# Sequence changes in a minibinder against a Roadblock/LAMTOR2 protein

The target was the Roadblock/LAMTOR2 domain-containing protein from a Chloroflexota bacterium.

Target sequence: MTSASDLHAGIQRLPGVTGAAVWRVGEIPTGDLGGRGGSIGPGLLSASIGTMEQAVETTGLGQIAEIWFVTQDTQCLALRSGQWQAVVIGGLELDVDNVRDSLTSLLAANDEPGA

Starting binder sequence: SELEELAEQFMKAVGATEAQRELIRKAVEKVKEEAKEGGEAEVIKIEIEPEEEISLSFIFILMNFIFTLIALIRGKKGNKSNFVIYLNIVPKPQ

Predicted structure:
């Protein structure tokens, strides 16, 4: 069973990632978004994503698979795989497609509990 | 104009600046366009161009509002879908 700290370290090493947070659903995030994240802290981050998920689920609309946003100098990707949620942030040079694939694989590989 | 009324309430609730209000207005128009196509939503793309630099904290608050609007429109139709949401806040040209 990989710890959130080990998983965070792996995510942080992905090319172009300048900040990352990872957590099991309902738990406090490990990591933060770094300088590109401004003043957003891990509590606000997980609360914001959780509220978005509740809005979608409460109305019976479905599930959020991925959130991707781009600003003037920043890209942010949030996704969930199994019981893991993660947010990564980088500059406009971030290869979101590559990061999405790598992040999904990392989270999936670490989602299985020990026997 | 139910969406416009909700947008006004949101702007007042968060004490939105004029730049933030313009961003919210653009977001409402884009949600109206995307939500009209209803049914199975694999990817929802919302592209907006802010007048000024927008903080990341406000972007998360705005995204919560956007999801609420989408849920209201598509939930009324009774559809279920999985979402991939793409929000593109395009930088101002220099």
């Amino acid at each position: 069973m990989t710890s959130a700290s080990d998983l965070h370290a792996g995510i942080q090493r992905l090319p172009g990632v300048t900040g990352a947070a990872v957590w099991r659903v309902g738990e406090i995030p490990t990591g933060d978004l770094g300088g590109r994240g401004g003043s957003i802290g891990p509590g606000l981050l997980s609360a914001s994503i959780g509220t978005m998920e509740q809005a979608v689920e409460t109305t019976g609309l479905g599930q959020i698979a991925e959130i991707w946003f781009v600003t003037q100098d920043t890209q942010c990707l949030a996704l969930r795989s199994g019981q893991w949620q993660a947010v990564v942030i980088g500059g406009l040079e971030l290869d979101v497609d590559n990061v999405r694939d790598s992040l999904t694989s990392l989270l999936a590989a670490n989602d299985e509990p020990g026997a | 104009s139910e969406l416009e009324e909700l947008a006004e309430q949101f702007m007042k609730a968060v004490g939105a600046t004029e730049a933030q209000r313009e961003l919210i207005r653009k977001a409402v128009e884009k949600v109206k366009e995307e939500a009209k196509e209803g049914g199975e939503a694999e990817v929802i793309k919302i592209e907006i161009e802010p007048e000024e630099e927008i903080s990341l904290s406000f972007i998360f608050i705005l995204m919560n509002f956007i999801f609420t609007l989408i849920a209201l429109i598509r939930g009324k139709k009774g559809n279920k879908s999985n979402f991939v949401i793409y929000l593109n806040i395009v930088p101002k040209p220099q």

Binding was never measured; all structures and outcomes described here are computed predictions.

## 1. F60I

The first candidate introduced F60I into the starting binder, which served as the initial reference. F60, in the binder's third helix, lay against target I40, L45, S48 and F69. As a result of the change, predicted affinity fell, and F60 was retained. The complex could not be modelled with confidence. The smaller, β-branched isoleucine probably could not cover the largely hydrophobic patch spanned by the ring.

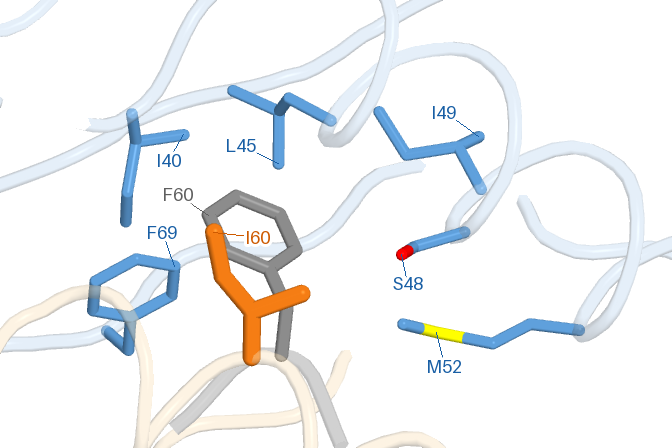
Binder change F60I, with the old side chain in gray, the new one in orange, and target I40, L45, S48, I49, M52 and F69 in blue. Only one of the repeated predictions is pictured each time, with dashes for its possible hydrogen bonds; only those that persist from model to model count as bonds in the text.

## 2. A71E and K80R

Binder A71, further along the third helix, touched target T59, and binder loop residue K80 touched target G60. In the presence of A71E and K80R, modelled binding appeared diminished, and neither was kept. No reliable binding arrangement emerged. K80R conserved the charge, so a larger side chain crowding target T59 was the more plausible cause, although A71E was not tested alone.

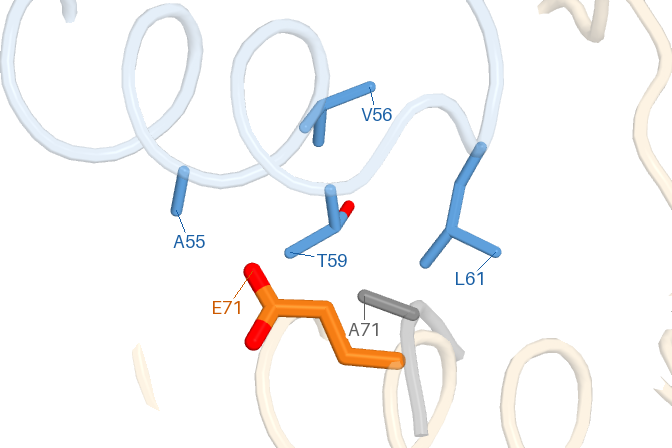
Binder change A71E beside target A55, V56, T59 and L61.

## 3. Y86F and L87M

Both changes lay in the binder's second strand, where Y86 rested on target W68, while L87 made backbone hydrogen bonds with target W68 and V70 and contacted target F69. If tested, this candidate would be expected to come out level with the reference, which stayed in place.

Binder F86 still contacted target W68, suggesting that the tyrosine hydroxyl was dispensable. Binder M87 only grazed target F69 and V70, and hydrogen bonds disappeared at binder positions 64, 85 and 87. The contacts did not explain why these losses were tolerated.

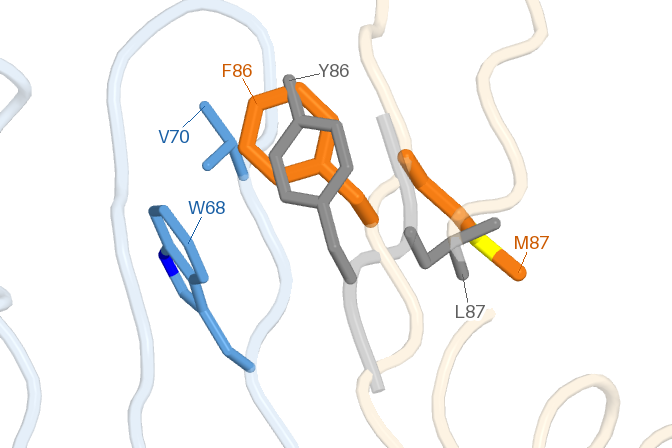
Binder changes L87M and Y86F near target W68 and V70, with the old binder laid onto the new pose.

## 4. V84T and I85V

In the same strand, binder V84 lay against target E66, and binder I85 paired through its backbone with target E66 and W68. Relative to the reference, V84T with I85V seemed to favor complex formation in the model, and the candidate became the new reference.

Both positions kept their contacts, while binder N64 lost a hydrogen bond to the backbone of target S48, so the contacts offered no clear explanation. Threonine may have suited the charged target E66 better while preserving the β-branching that favors strands.

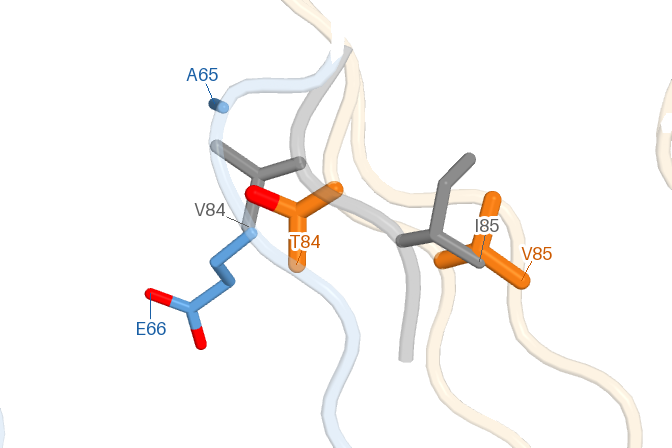
Binder changes I85V and V84T beside target A65 and E66.

## 5. I54V, M63L, F83P and Y86I

Binder I54, in a loop, had no stable partner, and helical M63 touched target M52. Binder F83, just before the second strand, contacted target L61 and the backbone of Q63 and A65, while binder Y86 covered target W68 and V70. As a result of the four changes, predicted affinity was gained, and all were carried forward.

Binder L63 now reached target I67 and F69 as well as M52, V54 brushed target Q72, and I86 retained target W68. Binder P83 settled against target V56 and kept the bond to target A65. Proline has no amide hydrogen to donate, and the bond to target Q63 passed to binder N82, which also paired with target L61. Fuller helix packing or the rearranged loop could have accounted for the gain, but neither was isolated.

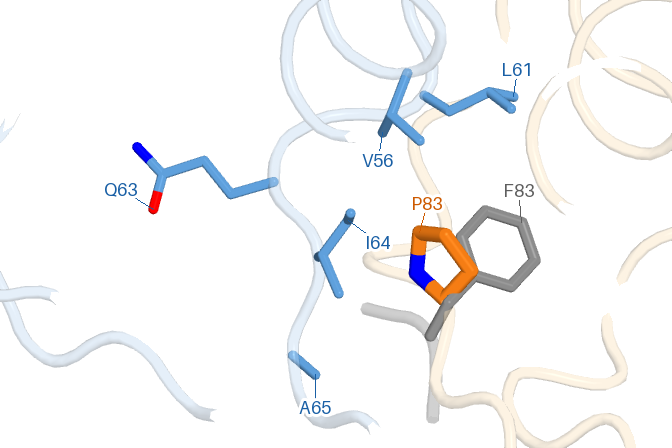
Binder change F83P among target V56, L61, Q63, I64 and A65.

## 6. N64Y and N79A

Binder N64 sat in the third helix against target T51 and M52, and loop residue N79 lightly touched target G60 and L61. With N64Y and N79A present, predicted binding appeared greatly diminished, and the pair was discarded. The binder could no longer be placed reliably. Tyrosine may have been too bulky for this site, though a role for N79A could not be excluded.

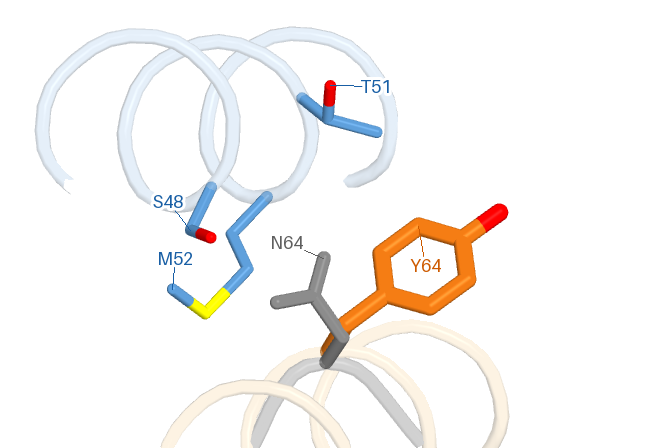
Binder change N64Y facing target S48, T51 and M52.

## 7. V54E, R74M, K80H and N82T

Binder V54 grazed target Q72, while helical R74 and loop residue K80 contacted target L61, with K80 also reaching target G62. Binder N82 was hydrogen-bonded to the backbone of target L61 and Q63. In a test, this candidate would be expected to fall behind the reference, and it was not adopted.

Binder M74 preserved its contact and T82 still bonded to the target loop, but H80 made only marginal contact and E54 none that persisted. Backbone pairing of binder positions 81 and 82 with target L61 was lost, as was the contact of binder P83 with target V56. A loosened loop was one possible cause.

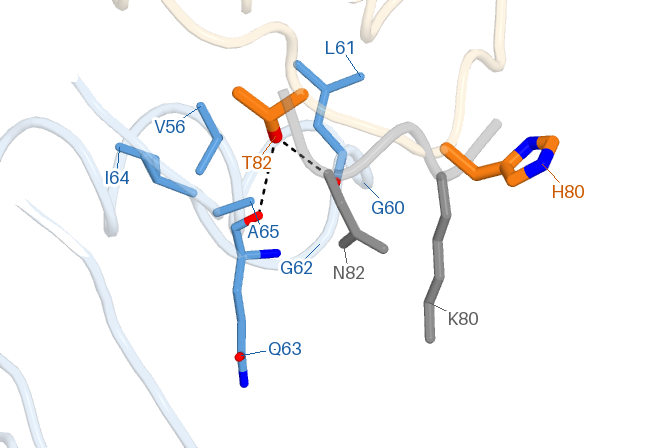
Binder changes N82T and K80H beside target V56 and the loop from G60 to A65.

## 8. E53P and I59V

Binder E53, in a loop preceding the third helix, touched target Q72, and I59, within that helix, touched target F69. Compared with the reference, E53P with I59V was predicted to favor complex formation, and both changes were kept.

Each new residue retained its partner. Binder V54 gained contact with target T71 and a backbone hydrogen bond to target Q72. Proline may have stiffened the loop, and it removed a negative charge that lay near target D73 in the starting design. Its contribution could not be separated from that of I59V.

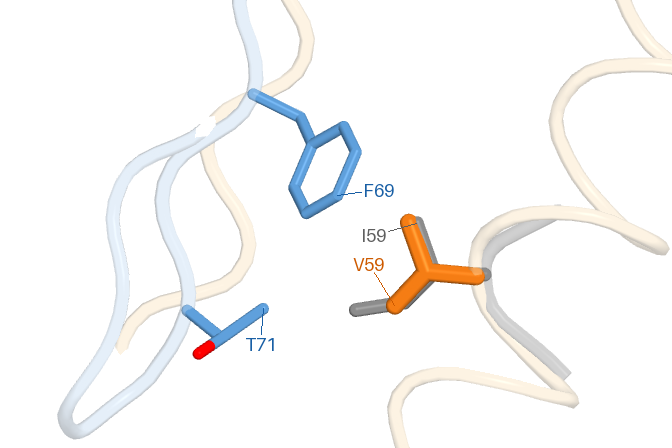
Binder change I59V near target F69 and T71.

## 9. I48V and N88L

Binder I48, in the first strand, had no consistent target contact, and N88, in the second, only brushed target V70. As a result of I48V and N88L, much predicted affinity was lost, and the reference stood.

Binder L88 packed against target V70, while V48 remained unengaged. At either end of the second strand, however, binder P83 lost target V56 and A65, and binder V90 lost target T71. The added hydrophobic contact apparently did not offset a poorer fit of the strand as a whole.

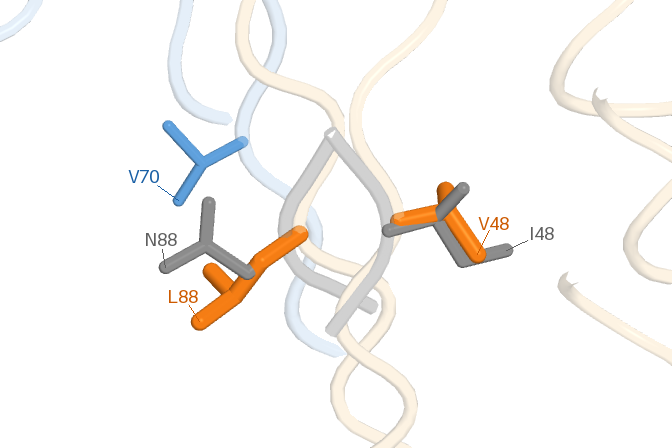
Binder changes N88L and I48V, shown with target V70.

## 10. V54S and F60Q

Binder V54 engaged target T71 and Q72, and binder F60 covered target I40, L45 and F69. In the presence of V54S and F60Q, computed binding appeared sharply diminished, and both were rejected.

The binder shifted on the target. Its Q60 retained only target L45, S54 made glancing contacts, and L56 moved from target G37 and I40 toward T71. Together with F60I, this suggested that the patch preferred a large aromatic side chain, although V54S may have added to the loss.

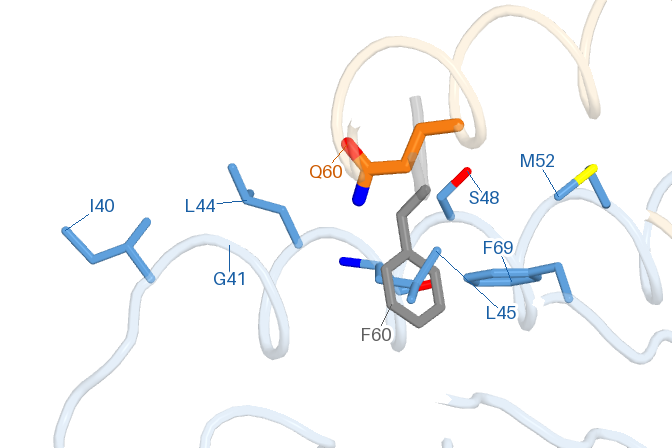
Binder change F60Q among target I40, L44, L45, S48, M52 and F69.

## 11. K80M and N82V

In the binder loop before the second strand, K80 leaned on target L61, and N82 bonded to the backbone of target L61 and Q63. If tested, K80M with N82V would be expected to finish far behind the reference, so neither was retained.

Binder V82 lay along target L61 to I64 without those hydrogen bonds, and M80 scarcely reached target L61. Binder S81 lost its backbone pairing, and both F67 and P83 lost target V56. Nonpolar packing seemed a poor substitute for the loop's hydrogen bonds.

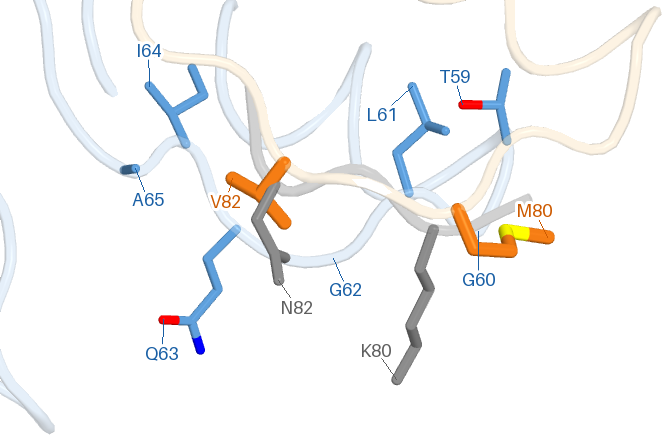
Binder changes N82V and K80M along target T59 to A65.

## 12. S57E

Binder S57, early in the third helix, made only slight contact with target S39 and I40. Relative to the reference, S57E seemed to strongly disfavor modelled complex formation, and it was dropped.

Binder E57 hydrogen-bonded to target S39 and packed against target I40. Across the interface, however, binder S81 and N82 lost their pairing with target L61, and binder P83 left target V56. The new local bonds may have drawn the binder away from its distant loop contacts.

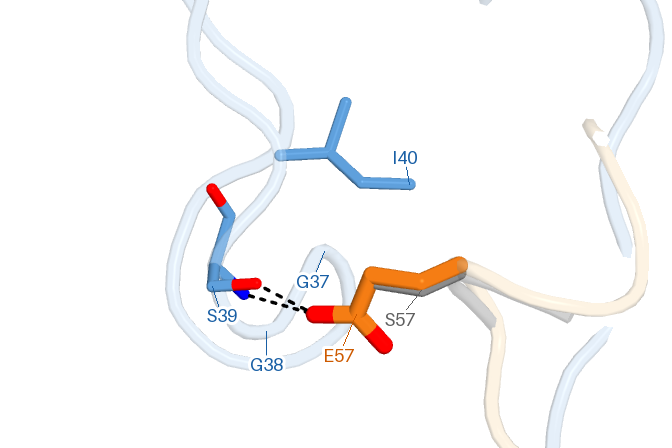
Binder change S57E beside target G37, G38, S39 and I40.

## 13. P53D, A71I, G75Q and V90H

Binder loop residues P53 and V90 touched target Q72 and T71, respectively. In the third helix, binder A71 met target T59, and G75 grazed target T59 and L61. As a result of the four changes, predicted affinity dropped steeply, and none was kept.

The modelled complex was too uncertain to assign contacts. Larger side chains at binder positions 71 and 75 may have crowded the target, and aspartate may have restored repulsion with target D73.

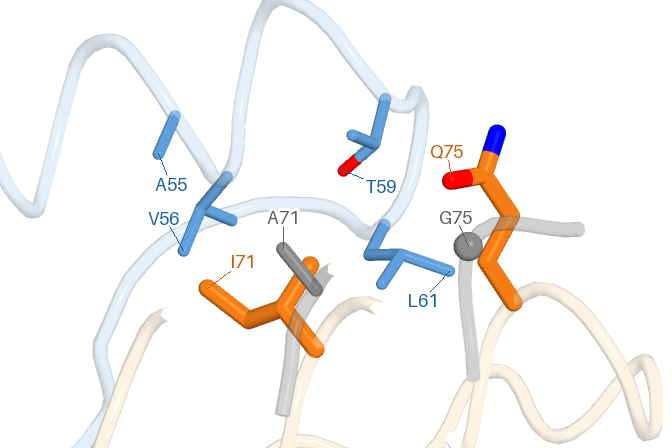
Binder changes A71I and G75Q near target A55, V56, T59 and L61.

## 14. R74A, N82S, L87F and I89V

Binder R74 contacted target L61, and N82 bonded to target L61 and Q63. In the binder strand, L87 paired with target W68 and V70 and touched target F69, while I89 paired with target V70. With these four changes present, predicted binding appeared much weaker, leaving the reference unchanged.

Binder A74, F87 and V89 preserved their contacts, but S82 lost the hydrogen bonds. Binder V54 and V90 also lost target T71, and L63 lost target I67. Serine may have been too short to replace asparagine, though the cause was not isolated.

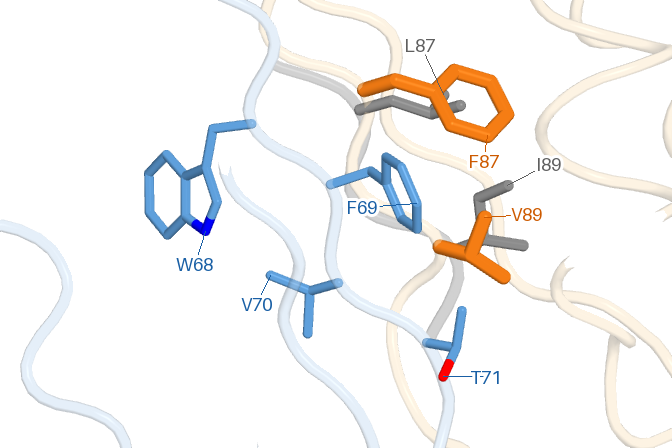
Binder changes L87F and I89V along target W68, F69, V70 and T71.

## 15. P83L and I86V

Binder P83 touched target V56 and paired with target A65, and binder I86 rested on target W68. A test of P83L with I86V would be expected to place it about level with the reference, which was retained.

Binder V86 kept its contact, while L83 added packing against target L61 and backbone bonds to target Q63 and E66. Binder S81 gained a bond to target Q63, but N82 lost its bonds to the target loop. One hydrogen-bond network appeared to have replaced another of similar value.

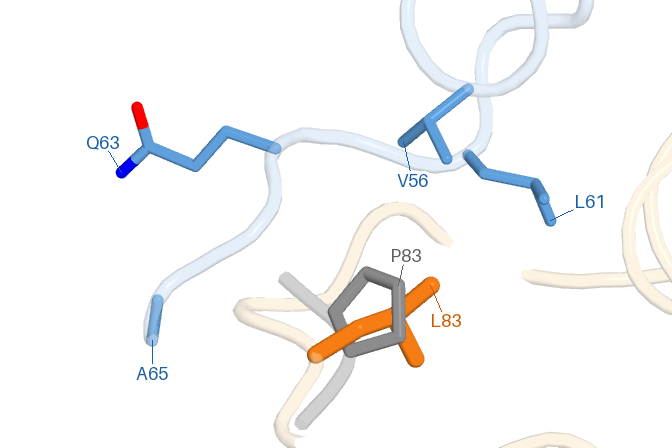
Binder change P83L among target V56, L61, Q63 and A65.

## 16. R74K

Binder R74, late in the third helix, lay against target L61. Relative to the reference, R74K seemed to favor complex formation in the prediction, and this candidate became the reference. Binder K74 touched the same residue, so the contacts did not account for the gain. The slimmer lysine may have fitted more easily beside the leucine while conserving the positive charge.

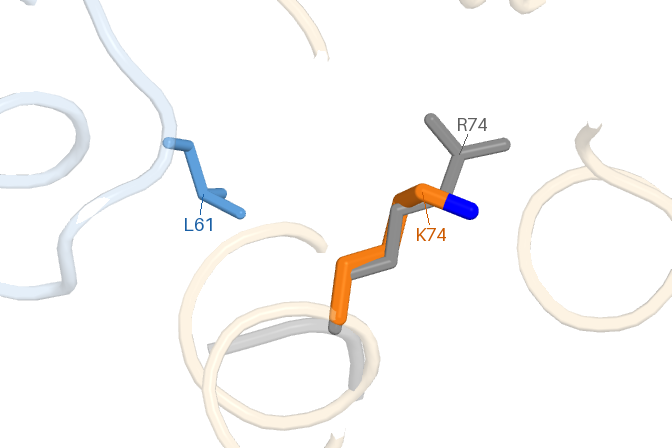
Binder change R74K next to target L61.

## 17. S57E and S81K

Binder S57 lightly touched target S39 and I40, and loop residue S81 paired through its backbone with target L61. As a result of S57E and S81K, predicted affinity was lost, and neither change was adopted.

Binder E57 again bonded to target S39 and contacted target I40, and K81 kept the backbone pairing. These contacts did not explain the loss, but the earlier result for S57E alone made it the likelier cause.

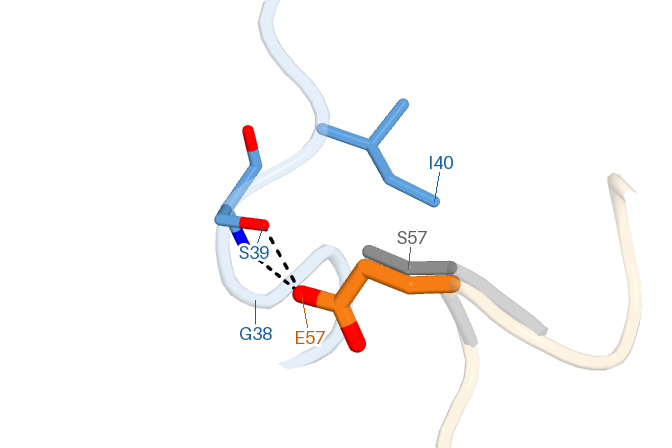
Binder change S57E near target G38, S39 and I40.

## Final design and what the predictions favored

Candidate 16 was the best overall, carrying E53P, I54V, I59V, M63L, R74K, F83P, V84T, I85V and Y86I. Its interface was modelled with confidence, and its predicted binding was far better than that of the starting design.

Final binder sequence: SELEELAEQFMKAVGATEAQRELIRKAVEKVKEEAKEGGEAEVIKIEIEPEEPVSLSFVFILLNFIFTLIALIKGKKGNKSNPTVILNIVPKPQ

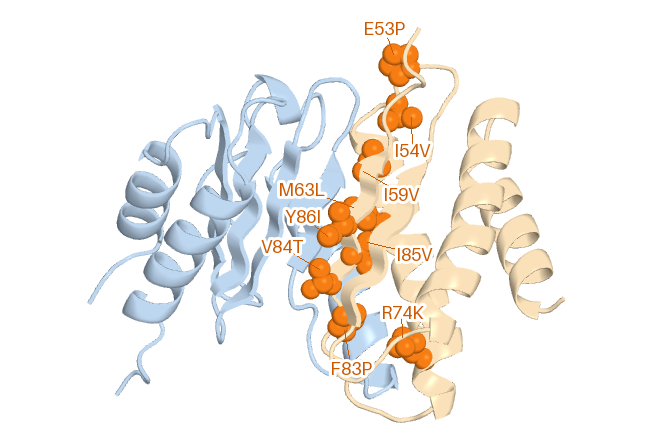
The final complex, with the target in pale blue, the binder in pale orange and side chains that differ from the start as orange spheres.

The predictions favored a binder that combined a hydrophobic helix face with a strand paired to the target's own. On the helix, binder L56, V59, F60, L63 and F67 covered target I40, L45, M52, V56, I64, I67 and F69, with phenylalanine preferred at position 60. The favored helix also had a compact polar residue at 64, a small one at 71 and lysine at 74.

On the strand, binder positions 85, 87 and 89 made backbone bonds with target E66, W68 and V70, and β-branched residues suited binder positions 84 to 86. Loops secured both ends. Binder P53, V54, V90 and P91 gathered around target T71 and Q72, while binder S81, N82 and P83 bonded to the backbone of target L61, Q63 and A65. Every candidate that replaced binder N82 fared worse, although each carried other changes.

The predictions argued against a smaller or polar residue at binder position 60 and against glutamate at 57. Less directly, they disfavored bulk at 64 and 71 and acidic residues at 53 and 54. New local contacts generally failed to help when the loop contacts around target V56 and L61 were lost.